A nanobody against an Rrf2 family transcriptional regulator

An aspartate in a surface loop is the landmark of this site, with the nanobody's CDR2 backbone gathered around it in the starting model. The target is an Rrf2 family transcriptional regulator from Planctomycetota, possibly just one domain of it. The structures here are computed, and every verdict on binding is a prediction from a modelled interface, not a measurement.

Target sequence: MLVSARVHYASIALAELARCQSNVAPVAVREITAKHDIPGPFLVQILQALRSAGWVQSIRGSQGGYRLIADPAELTLLEIADAIGCAETSCGKENGPDQKTLLERELQGTWDRASDAWRRVLGGITLAEIVERASADDGTMFYI

Starting nanobody: EVQLVESGGGLVQAGGSLRLSCVASGIDSNMKQNAWYRQPPGNERDWVATIGKRRILYADSVKGRFTVSRDNAKNTLYLQMNSLEPEDTATYYCWDFRRRIWGQGTLVTVSS

This is the structural model for those sequences.
């Protein structure tokens, strides 16, 4: 239930693209790797997954890079985690047709409640909110 | 289940206009964030425009010529295409970000 490195760096990449969304120029891979100390090959794989999710567009050429094509106000951290990561309840399923013991059902019920709480928290937080809070924290005064 | 159905495509001369529609149907089919894509013959799908809660975004190739809009009461996404050029010839697809589904597409042909 922890956020994986893959989901963490995907969220950072999307946040950087969202911060730069009003710029006309795309964001180069090197701008993200240098700022956030992300291994380049890992970030490239992540950006391909984000492109496949329909959230970013790649732009070719020497002035190329990536651009966010989704509205960050409509993109939750849960959607990022589900699309990029492997949620515990959707990966490594041990399920078969067998009926579970009472102990297994009680433990699974507890894990399900924990998973639901985790999903509710992330489903309530948008990428835009993260970017806005991070920008506010950079200043020493509340902006009006 | 939710379905997206595009319509309004056809043949138009260069400089002309078309308005595309995408209707979402099914239980819990309300639109929140949607996009138009297009696939020119023999090429990959290209992003055209996104409409969300706070932002509307356009690909550089269509800015100033295309306008995306949404009518939530009709559960319909629109793409108004003006000043059409032959390079706008493509099958146009509606995309729903939340449900990650495509429509079947509508063909637009712009003759020179």
């Amino acid at each position: 239930m922890l956020v994986s490195a893959r989901v963490h760096y995907a969220s950072i990449a999307l946040a950087e693209l969202a911060r730069c969304q009003s710029n006309v120029a795309p964001v180069a891979v090197r701008e993200i790797t240098a700022k956030h100390d992300i291994p380049g090959p890992f970030l490239v794989q992540i950006l391909q997954a984000l492109r496949s999710a329909g959230w970013v567009q790649s732009i070719r050429g020497s002035q190329g890079g990536y651009r966010l094509i989704a509205d960050p106000a409509e993109l939750t951290l849960l959607e990022i985690a589900d699309a990029i990561g492997c949620a515990e309840t959707s990966c490594g399923k041990e399920n078969g047709p067998d009926q579970k013991t009472l102990l297994e059902r009680e433990l699974q019920g507890t894990w399900d409640r924990a998973s639901d709480a985790w999903r509710r928290v992330l489903g309530g937080i948008t990428l835009a909110e993260i970017v806005e809070r991070a920008s506010a924290d950079d200043g020493t005064m509340f902006y009006i | 289940e939710v379905q997206l159905v595009e319509s309004g495509g056809g043949l138009v001369q260069a400089g002309g206009s078309l308005r595309l529609s995408c209707v979402a149907s099914g239980i819990d089919s309300n639109m929140k964030q949607n996009a138009w894509y297009r696939q020119p013959p023999g090429n990959e799908r290209d992003w055209v425009a996104t409409i969300g809660k706070r932002r509307i975004l356009y690909a550089d190739s269509v800015k100033g010529r295309f306008t995306v809009s949404r009518d939530n009461a009709k559960n319909t996404l629109y793409l108004q295409m003006n000043s059409l050029e032959p390079e706008d010839t493509a099958t146009y697809y509606c995309w729903d970000f939340r449900r990650r589904i495509w429509g079947q597409g509508t063909l637009v042909t712009v003759s020179s």

Numbering runs sequentially along each chain, with no antibody scheme. The aspartate is target D71, in a loop that also presents I69, A70, A73 and E74. Binder residues 53 to 55 hydrogen-bond to it through their backbone, and binder W47, T50 and L57 meet target I69. CDR3 reaches across to target A53 and W55. Each candidate is made from the best design so far, the parent, and compared with it.

1. R100M changes a CDR3 arginine that rests against target A53, in a helix, and hydrogen-bonds to its backbone. In this variant, predicted recognition of the target is far poorer than in the parent, and the model finds no convincing way to dock it. Methionine is long and flexible like arginine but has no side-chain donor, so the missing hydrogen bond is a plausible cause.

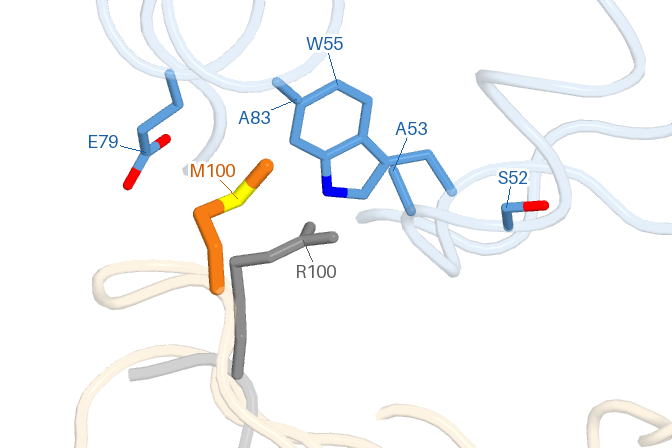
R100M near target S52, A53 and W55, with the old side chain gray, the new one orange and the target's residues blue. The close-ups each come from a single predicted structure, whose polar contacts are dashed; some don't hold up in repeat predictions, and the text doesn't count them.

2. L57D puts a carboxylate in place of the CDR2 leucine that lies against target Q21 and I69. For binding to the target, it is predicted to be very harmful. No reliable complex emerges. Covering an isoleucine with a charged group probably costs desolvation while giving up the nonpolar contact leucine supplies.

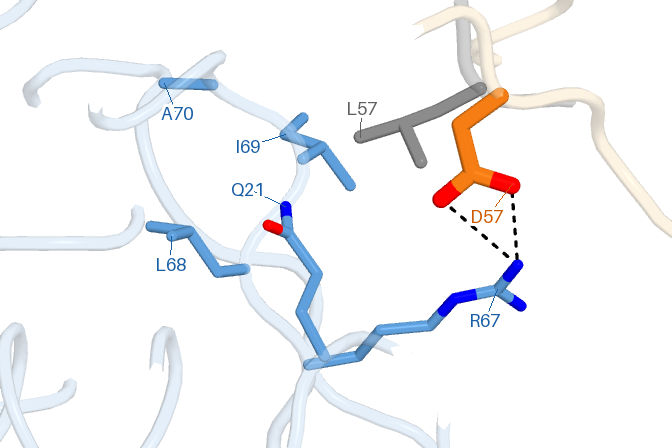
L57D beside target Q21, I69 and A70.

3. Q33S shortens a CDR1 glutamine that touches target A70, D71 and E74 and hydrogen-bonds to the D71 backbone. The variant's engagement with the target likely fades sharply, and its placement becomes uncertain. Serine can form hydrogen bonds, but it is probably too short to reach the same partner or fill the same space.

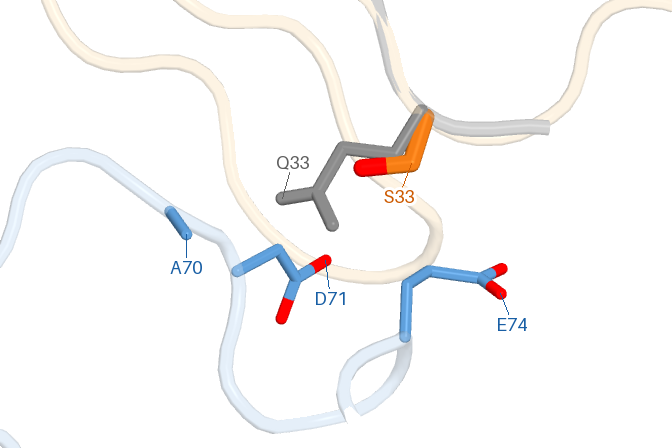
Q33S laid onto the parent's pose, with target A70, D71 and E74.

4. R100W brings an indole to the position where arginine meets target A53 and its backbone. Put simply, it is expected to make this binder stick much less tightly. The model cannot settle on a bound arrangement. Tryptophan offers plenty of surface and an NH group, but a rigid ring presumably cannot deliver that donor where the flexible arginine does.

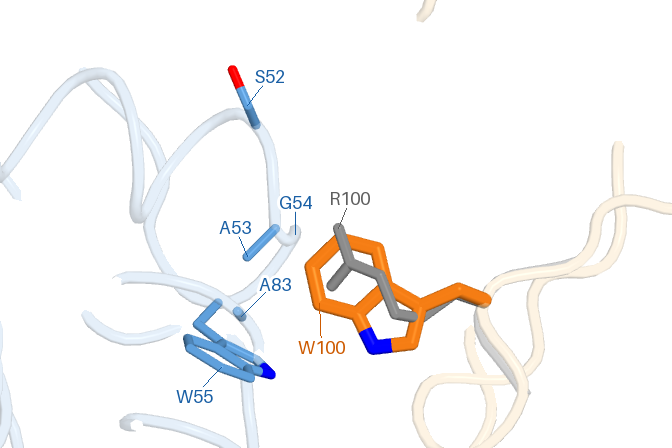
R100W laid onto the parent's pose, with target A53, G54 and W55.

5. R100L tries a branched aliphatic side chain in place of the same arginine at target A53. It likely makes a far looser binder than the parent, again with no dependable docking. Leucine might seem a natural neighbor for alanine, but the polar backbone there appears to matter more than the methyl group.

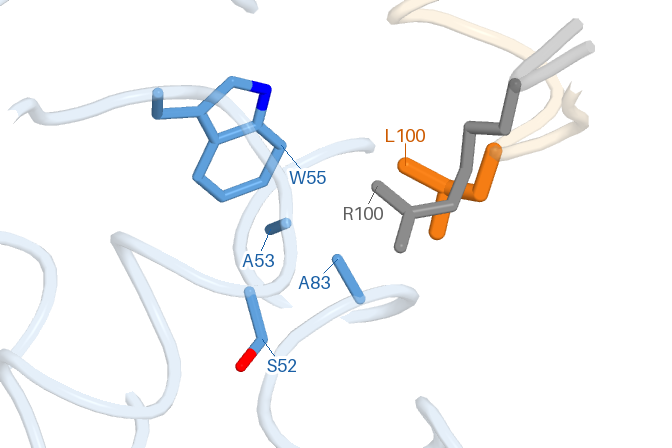
R100L near target S52, A53 and W55.

6. Q33A reduces to a methyl group the glutamine that spans target A70, D71 and E74. In this variant, predicted recognition is poorer than in the parent. A33 touches only E74, and binder R55 also loses its backbone hydrogen bond to target D71. This suggests that the glutamine helps seat CDR2 as well as making its own contacts. Why alanine fares less badly than serine is not evident from the contacts.

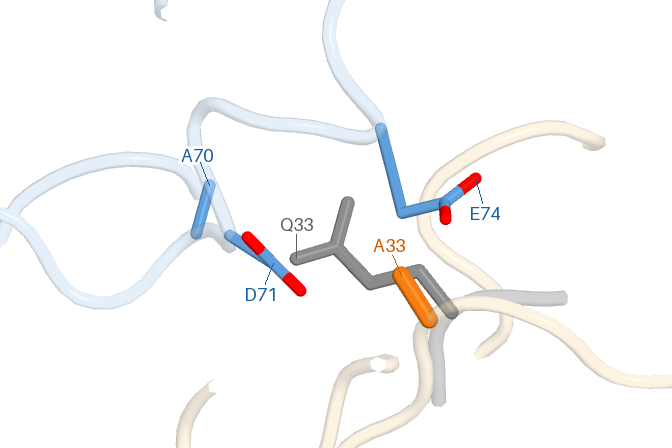
Q33A with target A70, D71 and E74.

7. R55Y replaces a CDR2 arginine that leans on target Q21 and D71, hydrogen-bonding to Q21 and, through its own backbone, to D71. For binding, the replacement is computed to be severely harmful, leaving no credible complex. Tyrosine could in principle keep the backbone bond, so the loss more likely lies in the arginine's reach toward Q21 or its positive charge beside the aspartate.

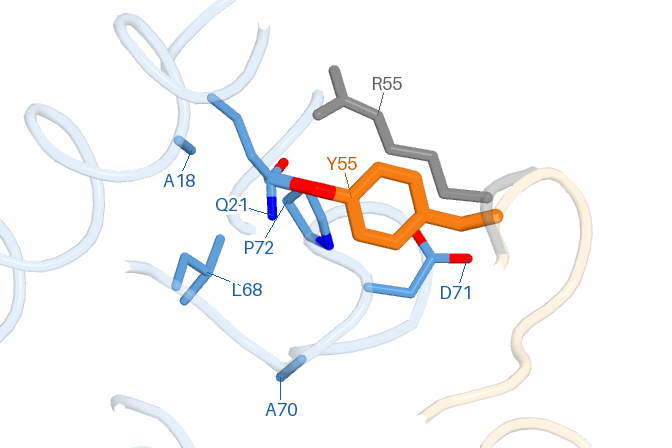
R55Y among target Q21, A70, D71 and P72.

8. L57K puts a positive charge where leucine covers target Q21 and I69. Engagement with the target likely weakens greatly, and the binder finds no well-defined position. Since aspartate does much the same, the sign of the charge seems beside the point. This spot appears to want a nonpolar side chain.

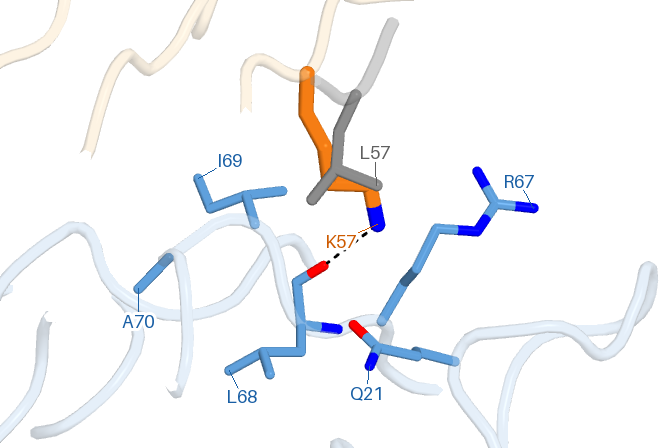
L57K beside target Q21, R67 and I69.

9. R100Y offers a phenol in place of the arginine bonded to the backbone of target A53. Put simply, the binder is predicted to stick far less tightly, and the modelled complex is not trustworthy. A hydroxyl at the end of a stiff ring seems a poor substitute for guanidinium, in either geometry or charge.

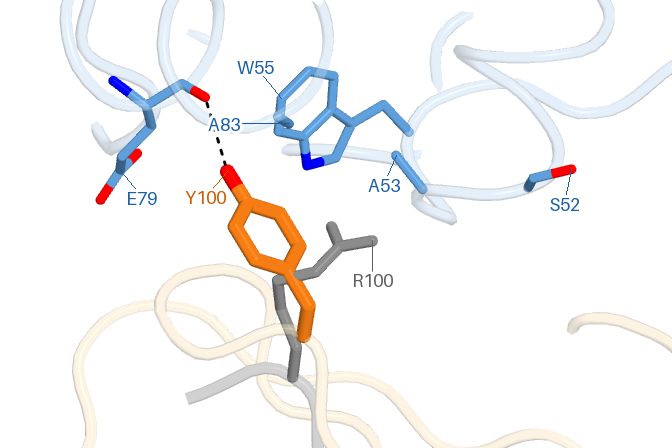
R100Y near target A53, W55 and E79.

10. K53R exchanges one basic residue for another in CDR2, where lysine lies against target E74 and bonds to D71 through its backbone. It likely makes a tighter binder than the parent. R53 keeps those contacts and adds a salt bridge to E74 and a hydrogen bond to the backbone of target A73. The broad guanidinium can serve several acceptors at once, which probably accounts for the gain. This candidate becomes the parent.

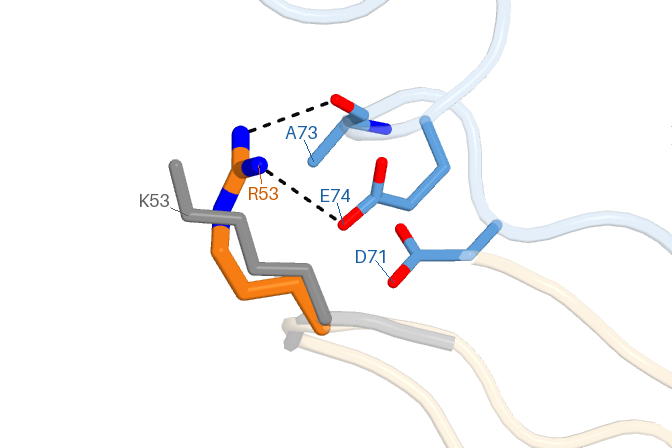
K53R with target D71, A73 and E74.

11. R100H, made with R53 now in place, substitutes an imidazole for the arginine at target A53. Predicted recognition is far poorer than in the parent, with no clear binding mode. Histidine can donate a hydrogen bond but is shorter and mostly neutral. Taken with the other replacements here, this suggests a need for arginine's combination of length, donors and charge, though it does not separate them.

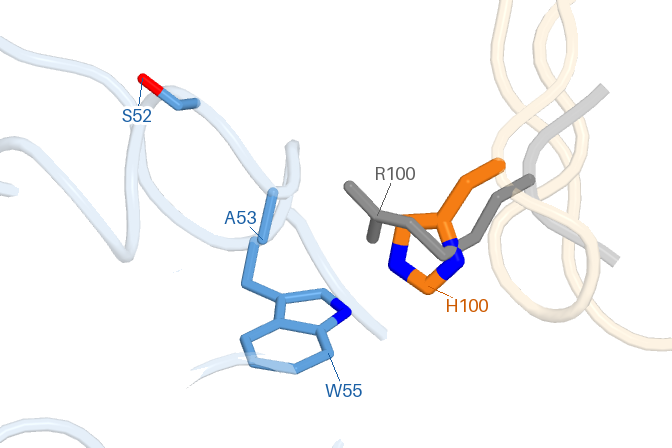
R100H near target S52, A53 and W55.

12. F97L removes the CDR3 aromatic ring that sits against target W55 and A70. For binding, this is predicted to be very harmful, and the model no longer places the nanobody with any assurance. Leucine is still hydrophobic, so greasiness alone is apparently insufficient. The larger, flat ring probably fits the space by the tryptophan better.

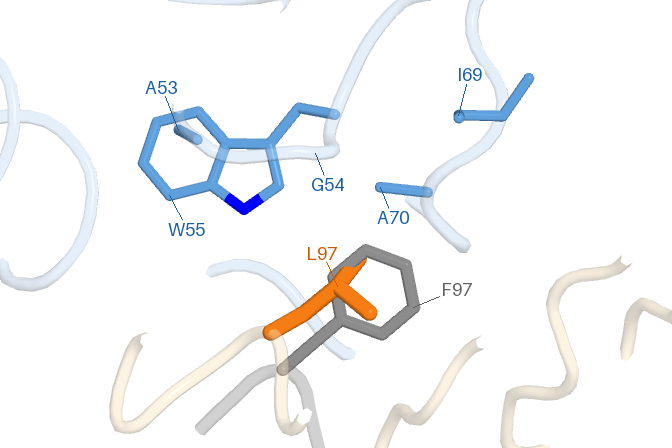
F97L with target W55, I69 and A70.

13. Q33S returns, this time alongside R53, again removing the glutamine that contacts target A70, D71 and E74. Engagement likely fades as steeply as before, and the docking is again unresolved. The added contacts of binder R53 do not appear to compensate for a short side chain at position 33.

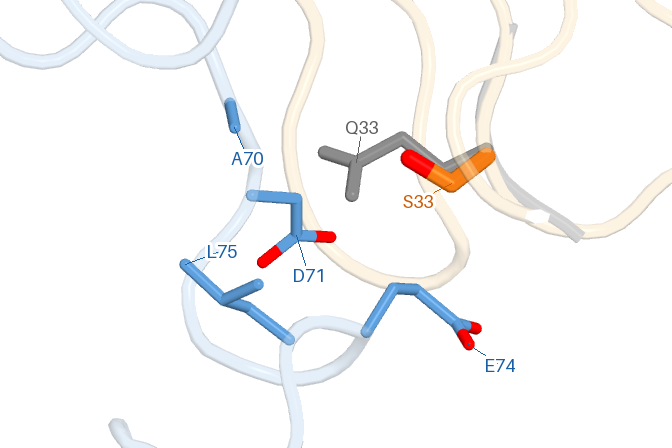
Q33S laid onto the parent's pose, with target A70, D71, E74 and L75.

14. Q33G takes away that side chain altogether, with its hydrogen bond to the target D71 backbone. Put simply, the binder is expected to stick much less tightly, and no persuasive complex forms in the model. Glycine may also loosen CDR1, but the simplest reading across serine, alanine and glycine is that none has glutamine's reach.

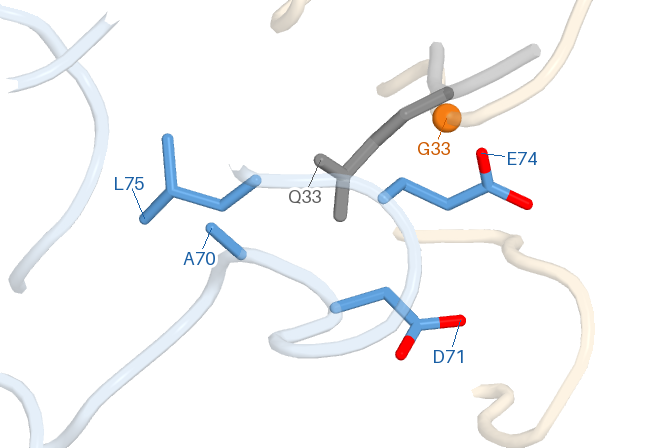
Q33G with target A70, D71 and E74.

15. R54D reverses the charge of a CDR2 residue that touches target A73, forms a salt bridge with target E132 and bonds to D71 through its backbone. It likely makes a tighter binder than the parent. D54 keeps the backbone bond and the A73 contact, but gives up the salt bridge and brings a like charge close to D71. Binder R53 also loses its E74 salt bridge and its hydrogen bond to A73. The contacts do not explain the gain, although they do suggest these salt bridges are dispensable. The new parent carries K53R+R54D.

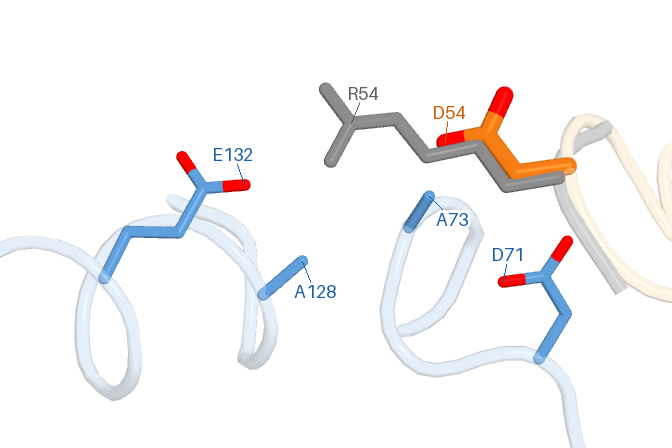
R54D with target D71, A73 and E132.

16. R98H alters a CDR3 arginine that only grazes target E79. In this variant, predicted recognition is improved over the parent. H98 settles against target E74 and hydrogen-bonds to its side chain, its backbone and E79. Binder Q33 gains a bond to the E74 backbone too, while D54 slips away from target A73. The compact imidazole probably suits the space by these glutamates better than a long arginine, despite carrying less charge. H98 is carried forward.

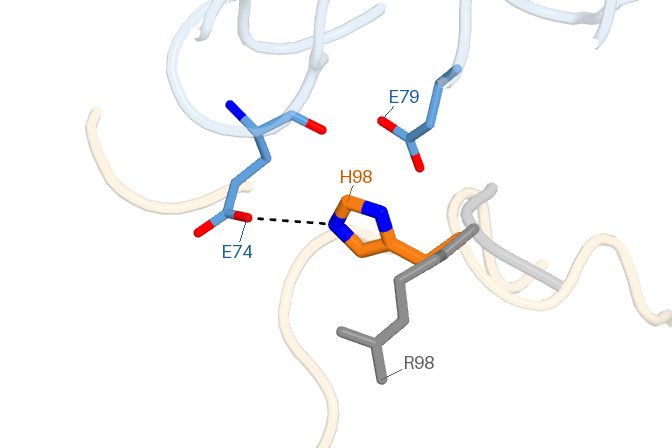
R98H with target E74 and E79.

17. L57F enlarges the leucine that, in this parent, contacts target Q21, I69 and A70. For binding, it is predicted to be harmful. The ring touches target L68, I69, A70 and D71 but leaves Q21. Elsewhere, binder K32 now meets target E74, and binder F97 trades target A70 for G54. The hydrogen bonds from binder H98 to the E74 backbone and from binder R100 to the A53 backbone are lost. The extra bulk seems to shift the nanobody at the expense of CDR3, so size matters here as well as nonpolar character.

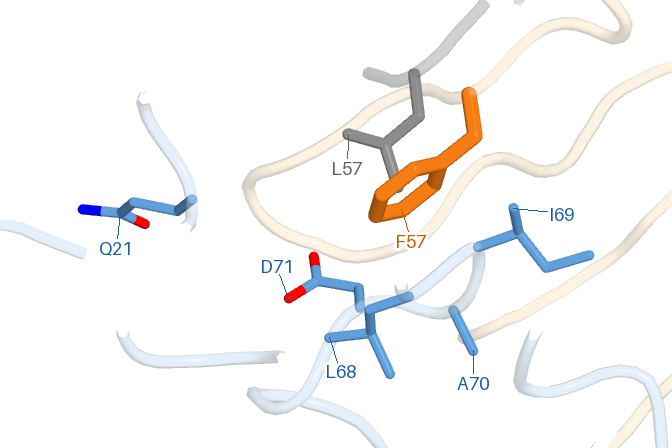
L57F among target Q21, L68, I69, A70 and D71.

18. Y58M replaces a CDR2 tyrosine that just brushes target R67. Engagement with the target likely remains about steady. M58 makes no consistent contact, while binder D54 regains target A73 and binder W47 loses target Q57. The position is probably too peripheral for this change to matter, and the parent keeps its tyrosine.

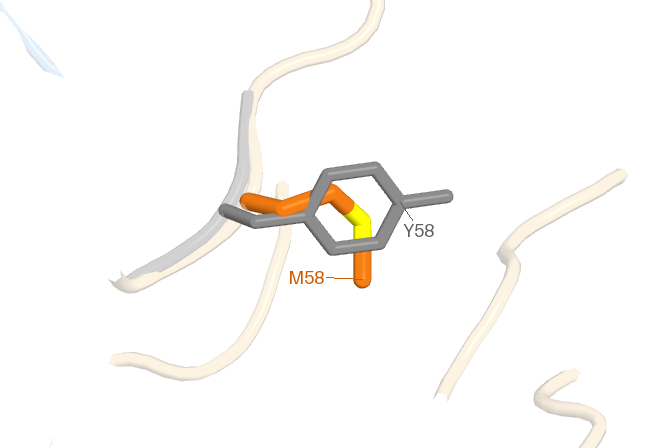
Y58M, with no target residue close enough to be drawn.

The best design overall is candidate 16, K53R+R54D+R98H. It is predicted to bind far better than the starting nanobody, and its interface is modelled with confidence.

Final nanobody: EVQLVESGGGLVQAGGSLRLSCVASGIDSNMKQNAWYRQPPGNERDWVATIGRDRILYADSVKGRFTVSRDNAKNTLYLQMNSLEPEDTATYYCWDFHRRIWGQGTLVTVSS

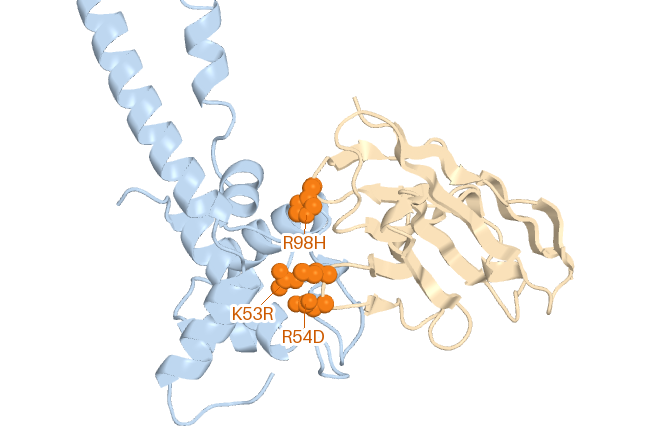
The whole final complex, with the target pale blue, the binder pale orange and the side chains that differ from the start as orange spheres.

What the predictions favor is a close fit along the target loop from I69 to E74, with much of the hydrogen bonding involving backbone on one side or the other. Binder position 33 wants glutamine, long enough to reach the backbone of target D71 and E74. The backbone of binder residues 53 to 55 should stay on D71, with arginine preferred to lysine at 53, aspartate preferred to arginine at 54, and arginine kept at 55 for target Q21. Position 57 wants a medium nonpolar side chain, leucine, over target I69. Binder W47 and T50 also meet I69, and binder D60 pairs with target R67, though none of these is tested.

In CDR3, the predictions favor phenylalanine at 97 against target W55 and A70, histidine at 98 by target E74 and E79, and arginine at 100 on the backbone of target A53. Avoid small residues at binder position 33, tyrosine at 55, charge or extra bulk at 57, leucine at 97, and hydrophobic or aromatic substitutes at 100. Avoid, too, choosing by charge alone: beside this acidic patch, both R54D and R98H give up an arginine and improve predicted binding.